The target is a DUF3107 domain-containing protein from Varibaculum, possibly just one domain of it: MNISLGLKGVAKTLELEVAMDADQIKATLQAALDKPEELLSLTNKQGQQVLINPHLIAYCQISETQPQRVGFGIG

The starting binder is an antibody Fv: VH: QVQLVQSGAEMKKPGASVKVSCKASGYTFTSDTIHWVRQAPGQGLEWMGWIFPKSGKTNYAQKFQDWVTMTRDTSINTAYMELRLRSDDTAVYYCARSNLLNSPSYFDDWGQGTLVTVSS VL: DIQMTQSPSFLSASVGDRVTITCRASQGINIFLAWYQQKPGKAPKLLIYAANNLHRGVPSRFGGSGSGTEFTLTISSLQPEDFATYYCQQSYDSPITFGPGTKVEIK

This is the structural model for those sequences.
């Protein structure tokens, strides 16, 4: 799944492809809001760890990862 | 610190149901997922699904979708797994905690296991 | 479903030996792999998460490596208490799946 995190005071959204379905993402966000003094650590599908201050989370847009469109060679 | 204490061993017949409890302490029960994993005698580990105690939302492995029901009671910090038993469901059933803030779907803490024996 | 395999299925080694266990995934799982230790009659215990991170309280003789489809668990100096079965587990895609296990015996 892809997520776009809106952060308070930050104009650009944080874009992540995560190894979680929509229900896991929702549960993770709820857990972060319930423990806002602890960092939220998300690891994207590229293996990069992203640490987020839950106090700064404004919104999260969840979308399915689109299948990559591959242009076929002309030949 | 974190403890998951499960109910005792059960002996059942095929067609009966079993309800295994998992009482949590040492962390905020509603802030993490509880997963259920079973292990048949002499065999490896098989994931059954998870529940998020805050909402009660569940996600079951397709193999168990029509057979398992996972519930919880947040007033006593306890998760439950109920399974309609078939003859091949003899196993140790574990509950395990996954910390949603650090390691989703890695099982940081496990209950001691509950042996369910199905005999005809 | 992502199938996990382990090799060897069984090994016997002496105290102090370096032991290496291999786990393979049927498709790329990046670093979404954990290792567990299970002693007879006990629940599994998390050793390594995200391929190479040592879980809290785990002795430093344990180490993990790999990414993609091939992963290793290494015990740098085998101790008597390391007699156990070791399982890998992927968390890249649902359903969560485990390897079949590697049983380690002390000579």
């Amino acid at each position: 799944m892809n997520i776009s995190l809106g952060l308070k005071g930050v104009a650009k959204t944080l874009e992540l492809e995560v190894a979680m379905d929509a229900d896991q993402i929702k549960a993770t966000l709820q857990a972060a809001l319930d423990k806002p003094e602890e960092l939220l650590s998300l690891t994207n599908k590229q293996g990069q760890q992203v640490l987020i201050n839950p106090h700064l989370i404004a919104y999260c847009q969840i979308s399915e990862t689109q299948p990559q469109r591959v242009g076929f060679g002309i030949g | 610190q974190v403890q998951l204490v499960q109910s005792g061993a059960e002996m059942k017949k095929p067609g009966a149901s079993v309800k295994v409890s998992c009482k949590a302490s040492g962390y905020t029960f509603t802030s993490d997922t509880i997963h259920w994993v079973r292990q048949a005698p002499g065999q490896g580990l098989e994931w059954m699904g998870w529940i998020f105690p805050k909402s009660g939302k569940t996600n079951y492995a397709q193999k168990f979708q029509d057979w398992v029901t996972m519930t919880r009671d947040t007033s006593i910090n306890t998760a439950y797994m109920e399974l309609r038993l078939r003859s091949d469901d003899t196993a140790v059933y574990y509950c395990a905690r996954s910390n949603l803030l650090n390691s989703p779907s890695y099982f940081d803490d496990w209950g001691q296991g509950t042996l369910v024996t199905v005999s005809s | 479903d992502i199938q996990m395999t382990q090799s060897p299925s069984f090994l016997s080694a002496s105290v102090g030996d370096r032991v290496t266990i291999t786990c393979r995934a049927s498709q790329g799982i990046n670093i979404f792999l954990a290792w567990y230790q299970q002693k007879p009659g006990k629940a599994p215990k998390l050793l390594i998460y995200a391929a190479n991170n040592l879980h809290r309280g785990v002795p430093s003789r344990f180490g993990g490596s790999g990414s993609g489809t091939e992963f290793t668990l290494t015990i740098s100096s085998l101790q008597p208490e390391d007699f156990a079965t070791y399982y890998c587990q992927q968390s890249y895609d649902s359903p969560i799946t485990f390897g079949p296990g590697t049983k380690v015996e002390i000579k």

The site on the target includes a helical stretch from Asp23 to Asp34, a strand from Leu40 to Asn44, and nearby residues such as Ala19, Lys35 and Lys45 to Gly47. The heavy chain mainly faces the helix, and the light chain faces the end of the strand. Numbering runs sequentially along each chain, without an antibody scheme. Every structure, and every gain, loss or tie below, is a computational estimate rather than a measurement.

## Mutant 1: heavy-chain Thr58Ala and Asn102Lys

Thr58 in CDR-H2 has no stable contact, and Asn102 in CDR-H3 only grazes target Ser41. When you put both substitutions into the binder, predicted affinity rises, and this becomes the working design.

Ala58 still touches nothing consistently and Lys102 still grazes Ser41, while heavy-chain Asn59 moves its hydrogen bond from target Asp21 to Asp23. These contacts don't really explain the gain, and neither substitution can be credited alone.

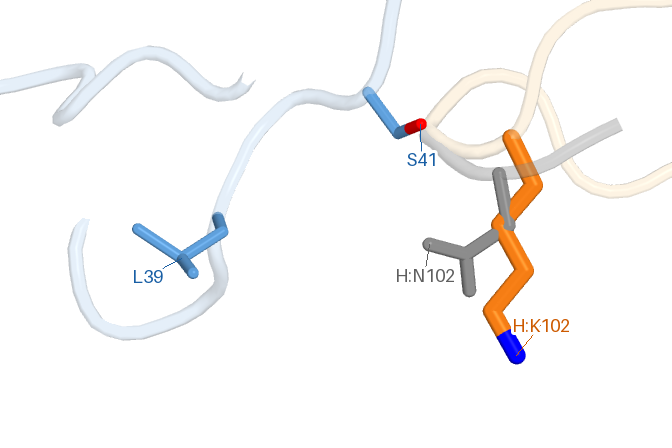
Heavy-chain Asn102Lys near target Leu39 and Ser41, with the old side chain gray, the new one orange and target residues blue. Throughout, dashed lines are the polar contacts of just the one model drawn; a bond that most other predictions lack is treated as absent in the text.

## Mutant 2: light-chain Asn30Asp

In the working design, Asn30 in CDR-L1 brushes target Lys45, Gln46 and Gly47. Once Asp is introduced, the binder is predicted to be much weaker.

Asp30 rests against Gln46 and hydrogen-bonds to the Gly47 backbone. Heavy-chain Ser103 loses hydrogen bonds to target Ser41 and Thr43, and light-chain Phe32 leaves target Asn44. No salt bridge forms with Lys45, so the charge may shed water for little return.

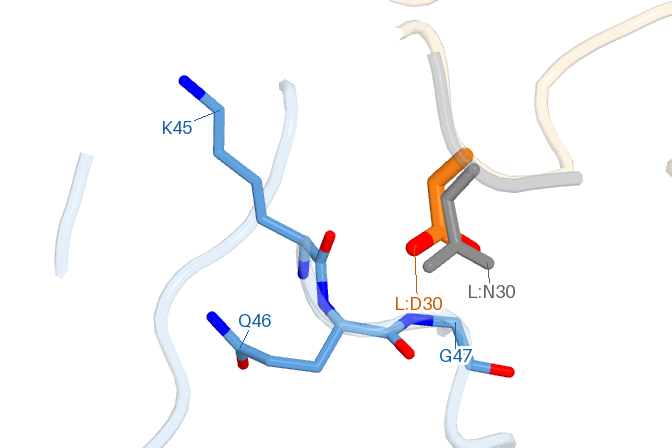
Light-chain Asn30Asp beside target Lys45, Gln46 and Gly47.

## Mutant 3: heavy-chain Leu101Ile and light-chain Asn30Arg

Leu101 sits against target Ala31, Ala32, Lys35 and Glu38, with a backbone hydrogen bond to Ser41. Asn30 skims the target's Lys45 turn. As a result of this pair, predicted affinity is lost.

Ile101 keeps those contacts and adds target Leu40. Arg30 lies along Lys45 and bonds to its backbone, and the losses seen in mutant 2 recur. A long cation beside a lysine is a plausible culprit, though the branching of Ile could also matter.

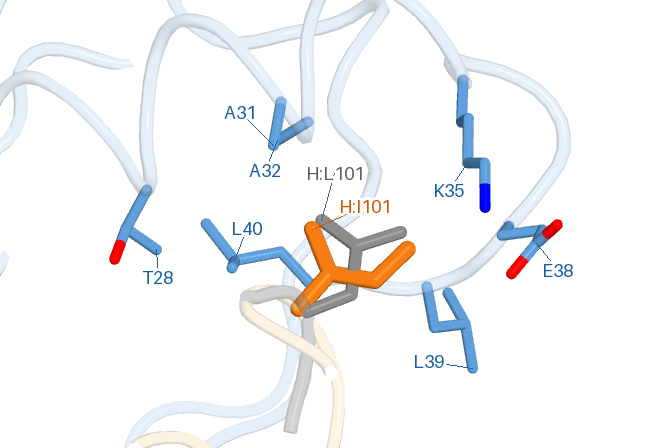
Heavy-chain Leu101Ile among target Thr28, Ala31, Ala32, Lys35, Glu38, Leu39 and Leu40.

## Mutant 4: light-chain Phe32Tyr

Phe32 nestles against target Ala19, Thr43, Asn44 and Lys45. When you put Tyr here, computed affinity falls.

The ring keeps Ala19 and Thr43 and gains hydrogen bonds to the backbone of Thr43 and Asn44, but no longer packs against Asn44 or Lys45. Accommodating the hydroxyl probably costs more in fit than its bonds repay.

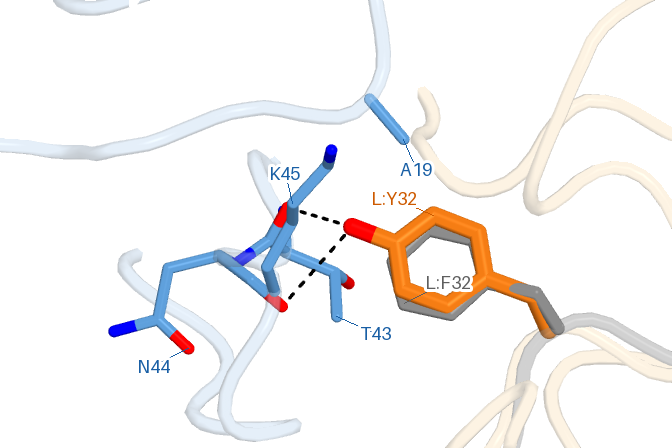
Light-chain Phe32Tyr with target Ala19, Thr43, Asn44 and Lys45.

## Mutant 5: heavy-chain Leu100Phe

Leu100 lies on the target helix at Ala27, Thr28 and Ala31. Once Phe is introduced, the modelled binder becomes far weaker.

The mutant has no reliably predicted binding geometry, so there are no new contacts to read. My guess is that a rigid ring suits this alanine-lined surface less well than leucine does.

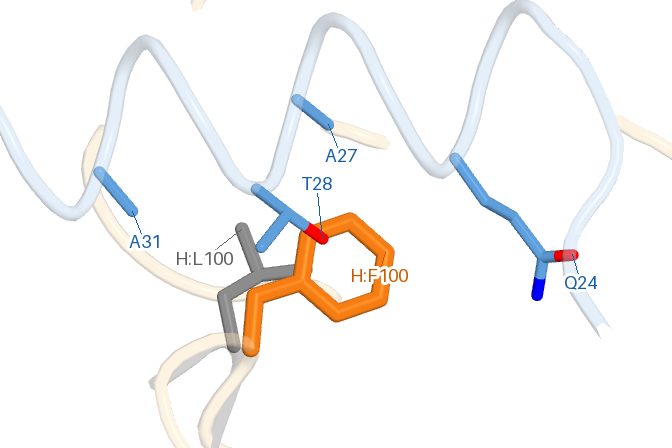
Heavy-chain Leu100Phe near target Gln24, Ala27, Thr28 and Ala31.

## Mutant 6: heavy-chain Lys54Thr and Ser103Phe

Lys54 touches target Gln30 and forms a salt bridge with Asp34. Ser103 contacts target Leu42 and hydrogen-bonds to Ser41 and Thr43. As a result of the two substitutions, a great deal of predicted affinity is lost.

Phe103 keeps backbone bonds to the strand and reaches target Ala19 and Met20, but Thr54 hardly reaches Asp34, and neighboring CDR-H2 contacts rearrange. The missing salt bridge is a likely cost, although the new ring may share the blame.

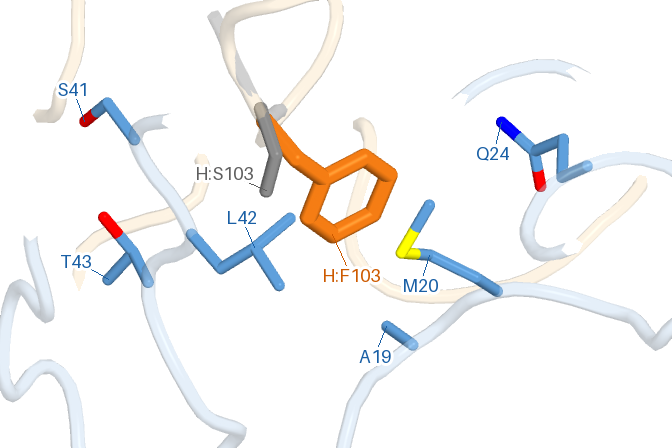
Heavy-chain Ser103Phe with target Ala19, Met20, Gln24, Ser41, Leu42 and Thr43.

## Mutant 7: light-chain Ile31Leu and Phe32Leu

Ile31 touches target Gly47, and Phe32 spans Ala19 and Thr43 to Lys45. When you put Leu at both positions, predicted affinity falls sharply.

Leu31 keeps Gly47, but Leu32 retains only Lys45, and heavy-chain Ser103 loses bonds to the strand. Leucine probably cannot cover what the flat ring did, though the pair doesn't isolate that effect.

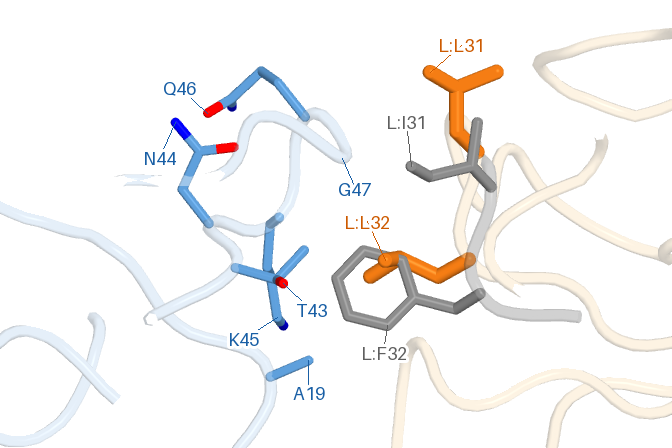
Light-chain Ile31Leu and Phe32Leu with target Ala19 and Thr43 through Gly47.

## Mutant 8: light-chain Asn30Gln

Asn30 makes only glancing contact with target Lys45 to Gly47. Once Gln is introduced, the binder is expected to be much weaker.

Gln30 leans on Lys45 without a hydrogen bond. The amide is the same and only a methylene is added, which suggests that length matters here.

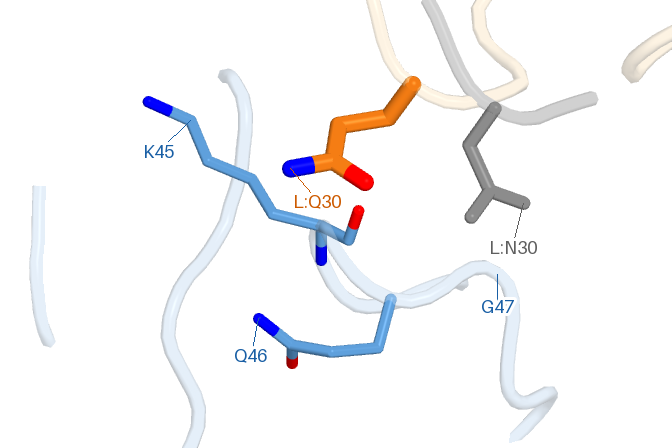
Light-chain Asn30Gln beside target Lys45, Gln46 and Gly47.

## Mutant 9: heavy-chain Phe52Leu and Leu100Phe

Phe52 covers target Ala27 and Gln30, while Leu100 covers Ala27, Thr28 and Ala31. As a result of this exchange, computed affinity drops steeply.

Leu52 trades Gln30 for Asp23, and Phe100 touches the same residues as leucine did. However, heavy-chain Ser31, Trp50 and Lys54 lose packing against target Lys35, Asp23 and Asp34, respectively. Phe100 may unsettle the fit along the helix, consistent with mutant 5, and Leu52 does not rescue it.

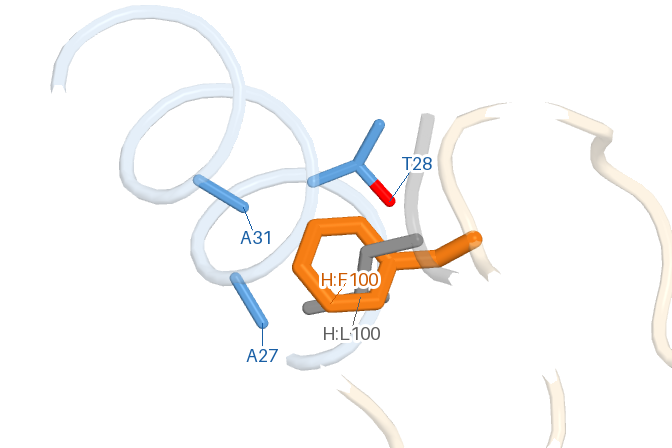
Heavy-chain Leu100Phe against target Ala27, Thr28 and Ala31.

## Mutant 10: light-chain Asn30Ser

The starting point is again Asn30 skimming target Lys45 to Gly47. When you put Ser here, predicted affinity rises, and this becomes the working design.

Ser30 hydrogen-bonds to the backbone of Lys45 and Gly47. A short, neutral side chain apparently fits the turn without crowding it. Heavy-chain Ser103 loses strand bonds here too, so that loss alone cannot explain the earlier declines.

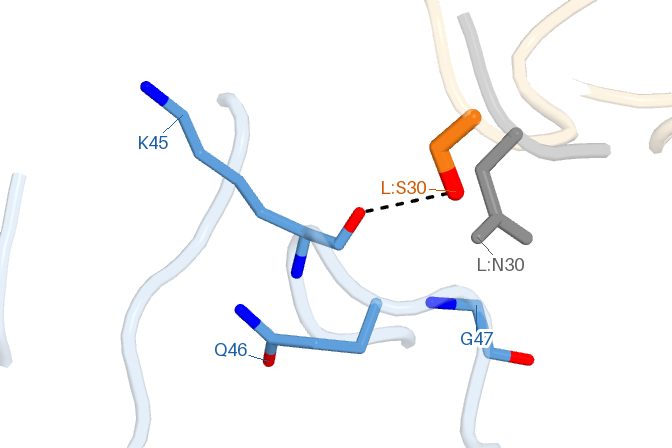
Light-chain Asn30Ser beside target Lys45, Gln46 and Gly47.

## Mutant 11: light-chain Ser30Tyr

Ser30 bonds to the target backbone at Lys45 and Gly47. Once Tyr is introduced, the modelled binder becomes weaker.

The ring lies against Lys45, those bonds disappear, and light-chain Tyr92 loses its own Lys45 contact. Tyr still has a hydroxyl, but it probably sits too far out to do serine's job.

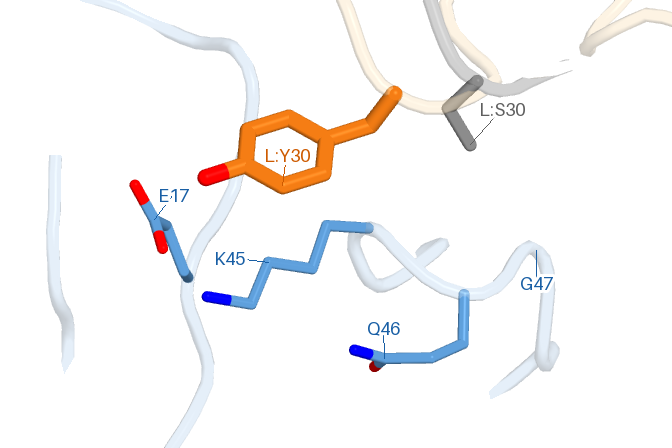
Light-chain Ser30Tyr near target Glu17, Lys45, Gln46 and Gly47.

## Mutant 12: heavy-chain Ser31Tyr and Lys102Asn

Ser31 in CDR-H1 touches target Lys35, and Lys102 grazes target Ser41. As a result of these substitutions, much predicted affinity is lost.

Tyr31 adds target Asp34, and the restored Asn102 still grazes Ser41. Heavy-chain Ser105 loses its bond to target Gln24, and light-chain Phe32 loses Asn44 and Lys45. The ring may shift the binder, or Lys102 may help indirectly, and this mutant can't separate the two.

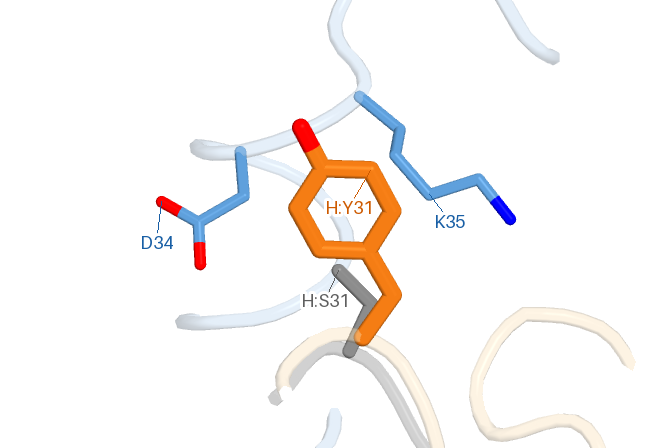
Heavy-chain Ser31Tyr beside target Asp34 and Lys35.

## Mutant 13: heavy-chain Ser105Leu and Tyr106Arg

Ser105 hydrogen-bonds to target Gln24, while Tyr106 has no lasting contact. When you put both substitutions in, computed affinity rises, and this becomes the working design.

Leu105 only brushes Gln24, and Arg106 makes no consistent contact. However, heavy-chain Ser103 gains hydrogen bonds to target Thr43, and Pro104 now presses against it. The pair seems to act indirectly, seating CDR-H3 better on the strand.

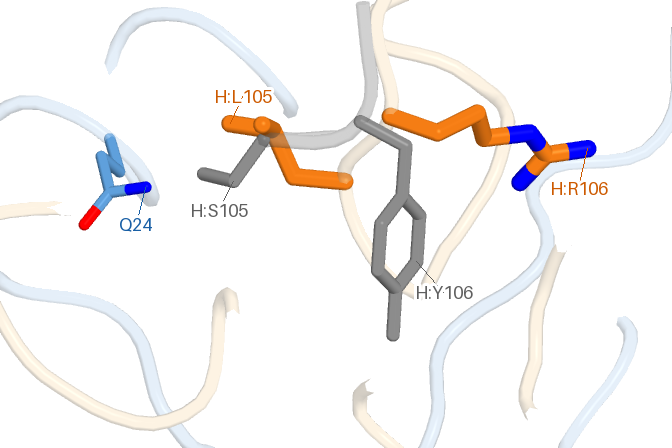
Heavy-chain Ser105Leu and Tyr106Arg with target Gln24.

## Mutant 14: light-chain Phe32Trp

Phe32 still contacts target Ala19, Thr43, Asn44 and Lys45. Once Trp is introduced, the binder is predicted to be far weaker.

Trp32 keeps these partners, and light-chain Tyr92 gains Ala19. But heavy-chain Ser103 loses its bond to the Thr43 backbone, and Pro104 pulls away from Thr43. The larger ring likely crowds CDR-H3.

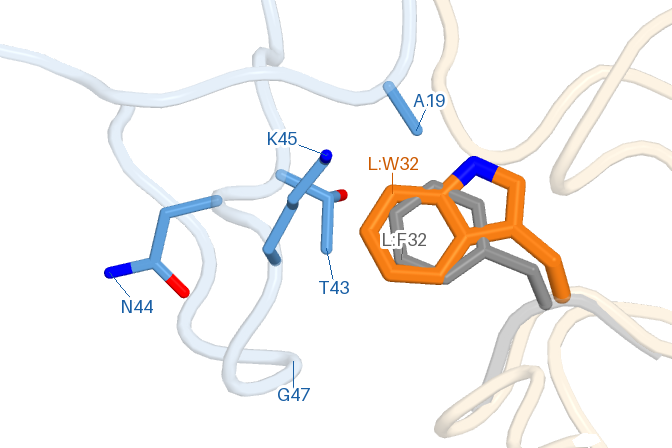
Light-chain Phe32Trp with target Ala19, Thr43, Asn44, Lys45 and Gly47.

## Mutant 15: heavy-chain Trp50Thr

Trp50 rests against target Asp23 and Gln24. As a result of Trp50Thr, predicted affinity is neither clearly gained nor lost, so the working design keeps Trp.

Thr50 makes no stable contact, but heavy-chain Phe52 takes over Asp23 and Gln24 while giving up Gln30. Asn59 bonds to target Asp21, and Lys54 loses packing against Asp34. The neighbors appear to compensate for the missing ring.

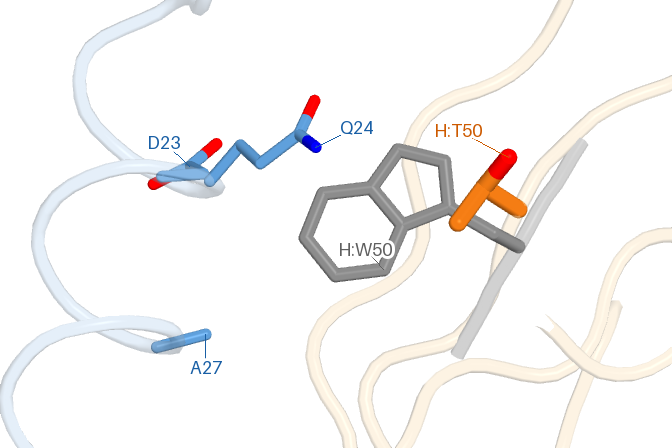
Heavy-chain Trp50Thr near target Asp23, Gln24 and Ala27.

## The resulting design and the target's preferences

The best design overall is mutant 13, carrying heavy-chain Thr58Ala, Asn102Lys, Ser105Leu and Tyr106Arg plus light-chain Asn30Ser. It is predicted to bind far better than the start, with a confidently modelled interface.

Its sequence is: VH: QVQLVQSGAEMKKPGASVKVSCKASGYTFTSDTIHWVRQAPGQGLEWMGWIFPKSGKANYAQKFQDWVTMTRDTSINTAYMELRLRSDDTAVYYCARSNLLKSPLRFDDWGQGTLVTVSS VL: DIQMTQSPSFLSASVGDRVTITCRASQGISIFLAWYQQKPGKAPKLLIYAANNLHRGVPSRFGGSGSGTEFTLTISSLQPEDFATYYCQQSYDSPITFGPGTKVEIK

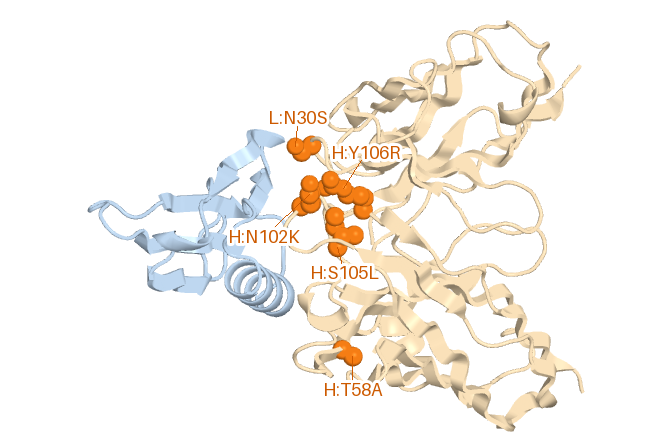
The whole final complex, with the target pale blue, the binder pale orange and side chains that differ from the start as orange spheres.

Along the target helix, the predictions favor heavy-chain Leu100 over Phe on Ala27, Thr28 and Ala31. On less direct evidence from paired substitutions, they also favor keeping heavy-chain Leu101, Phe52, a small Ser31, and Lys54 opposite target Asp34. Heavy-chain Trp50 looks replaceable. At the strand, they favor heavy-chain Ser103 and Pro104 seated against target Thr43, apparently helped by the Leu105 and Arg106 pair.

On the light chain, they favor a small, neutral hydrogen-bonding residue at 30, namely Ser, facing the target backbone at Lys45 and Gly47. At 32 they favor Phe, spanning target Ala19 and Thr43 to Lys45. They argue against charge or length at light-chain 30, a hydroxyl or larger ring at 32, and added bulk that gains a local contact while loosening its neighbors.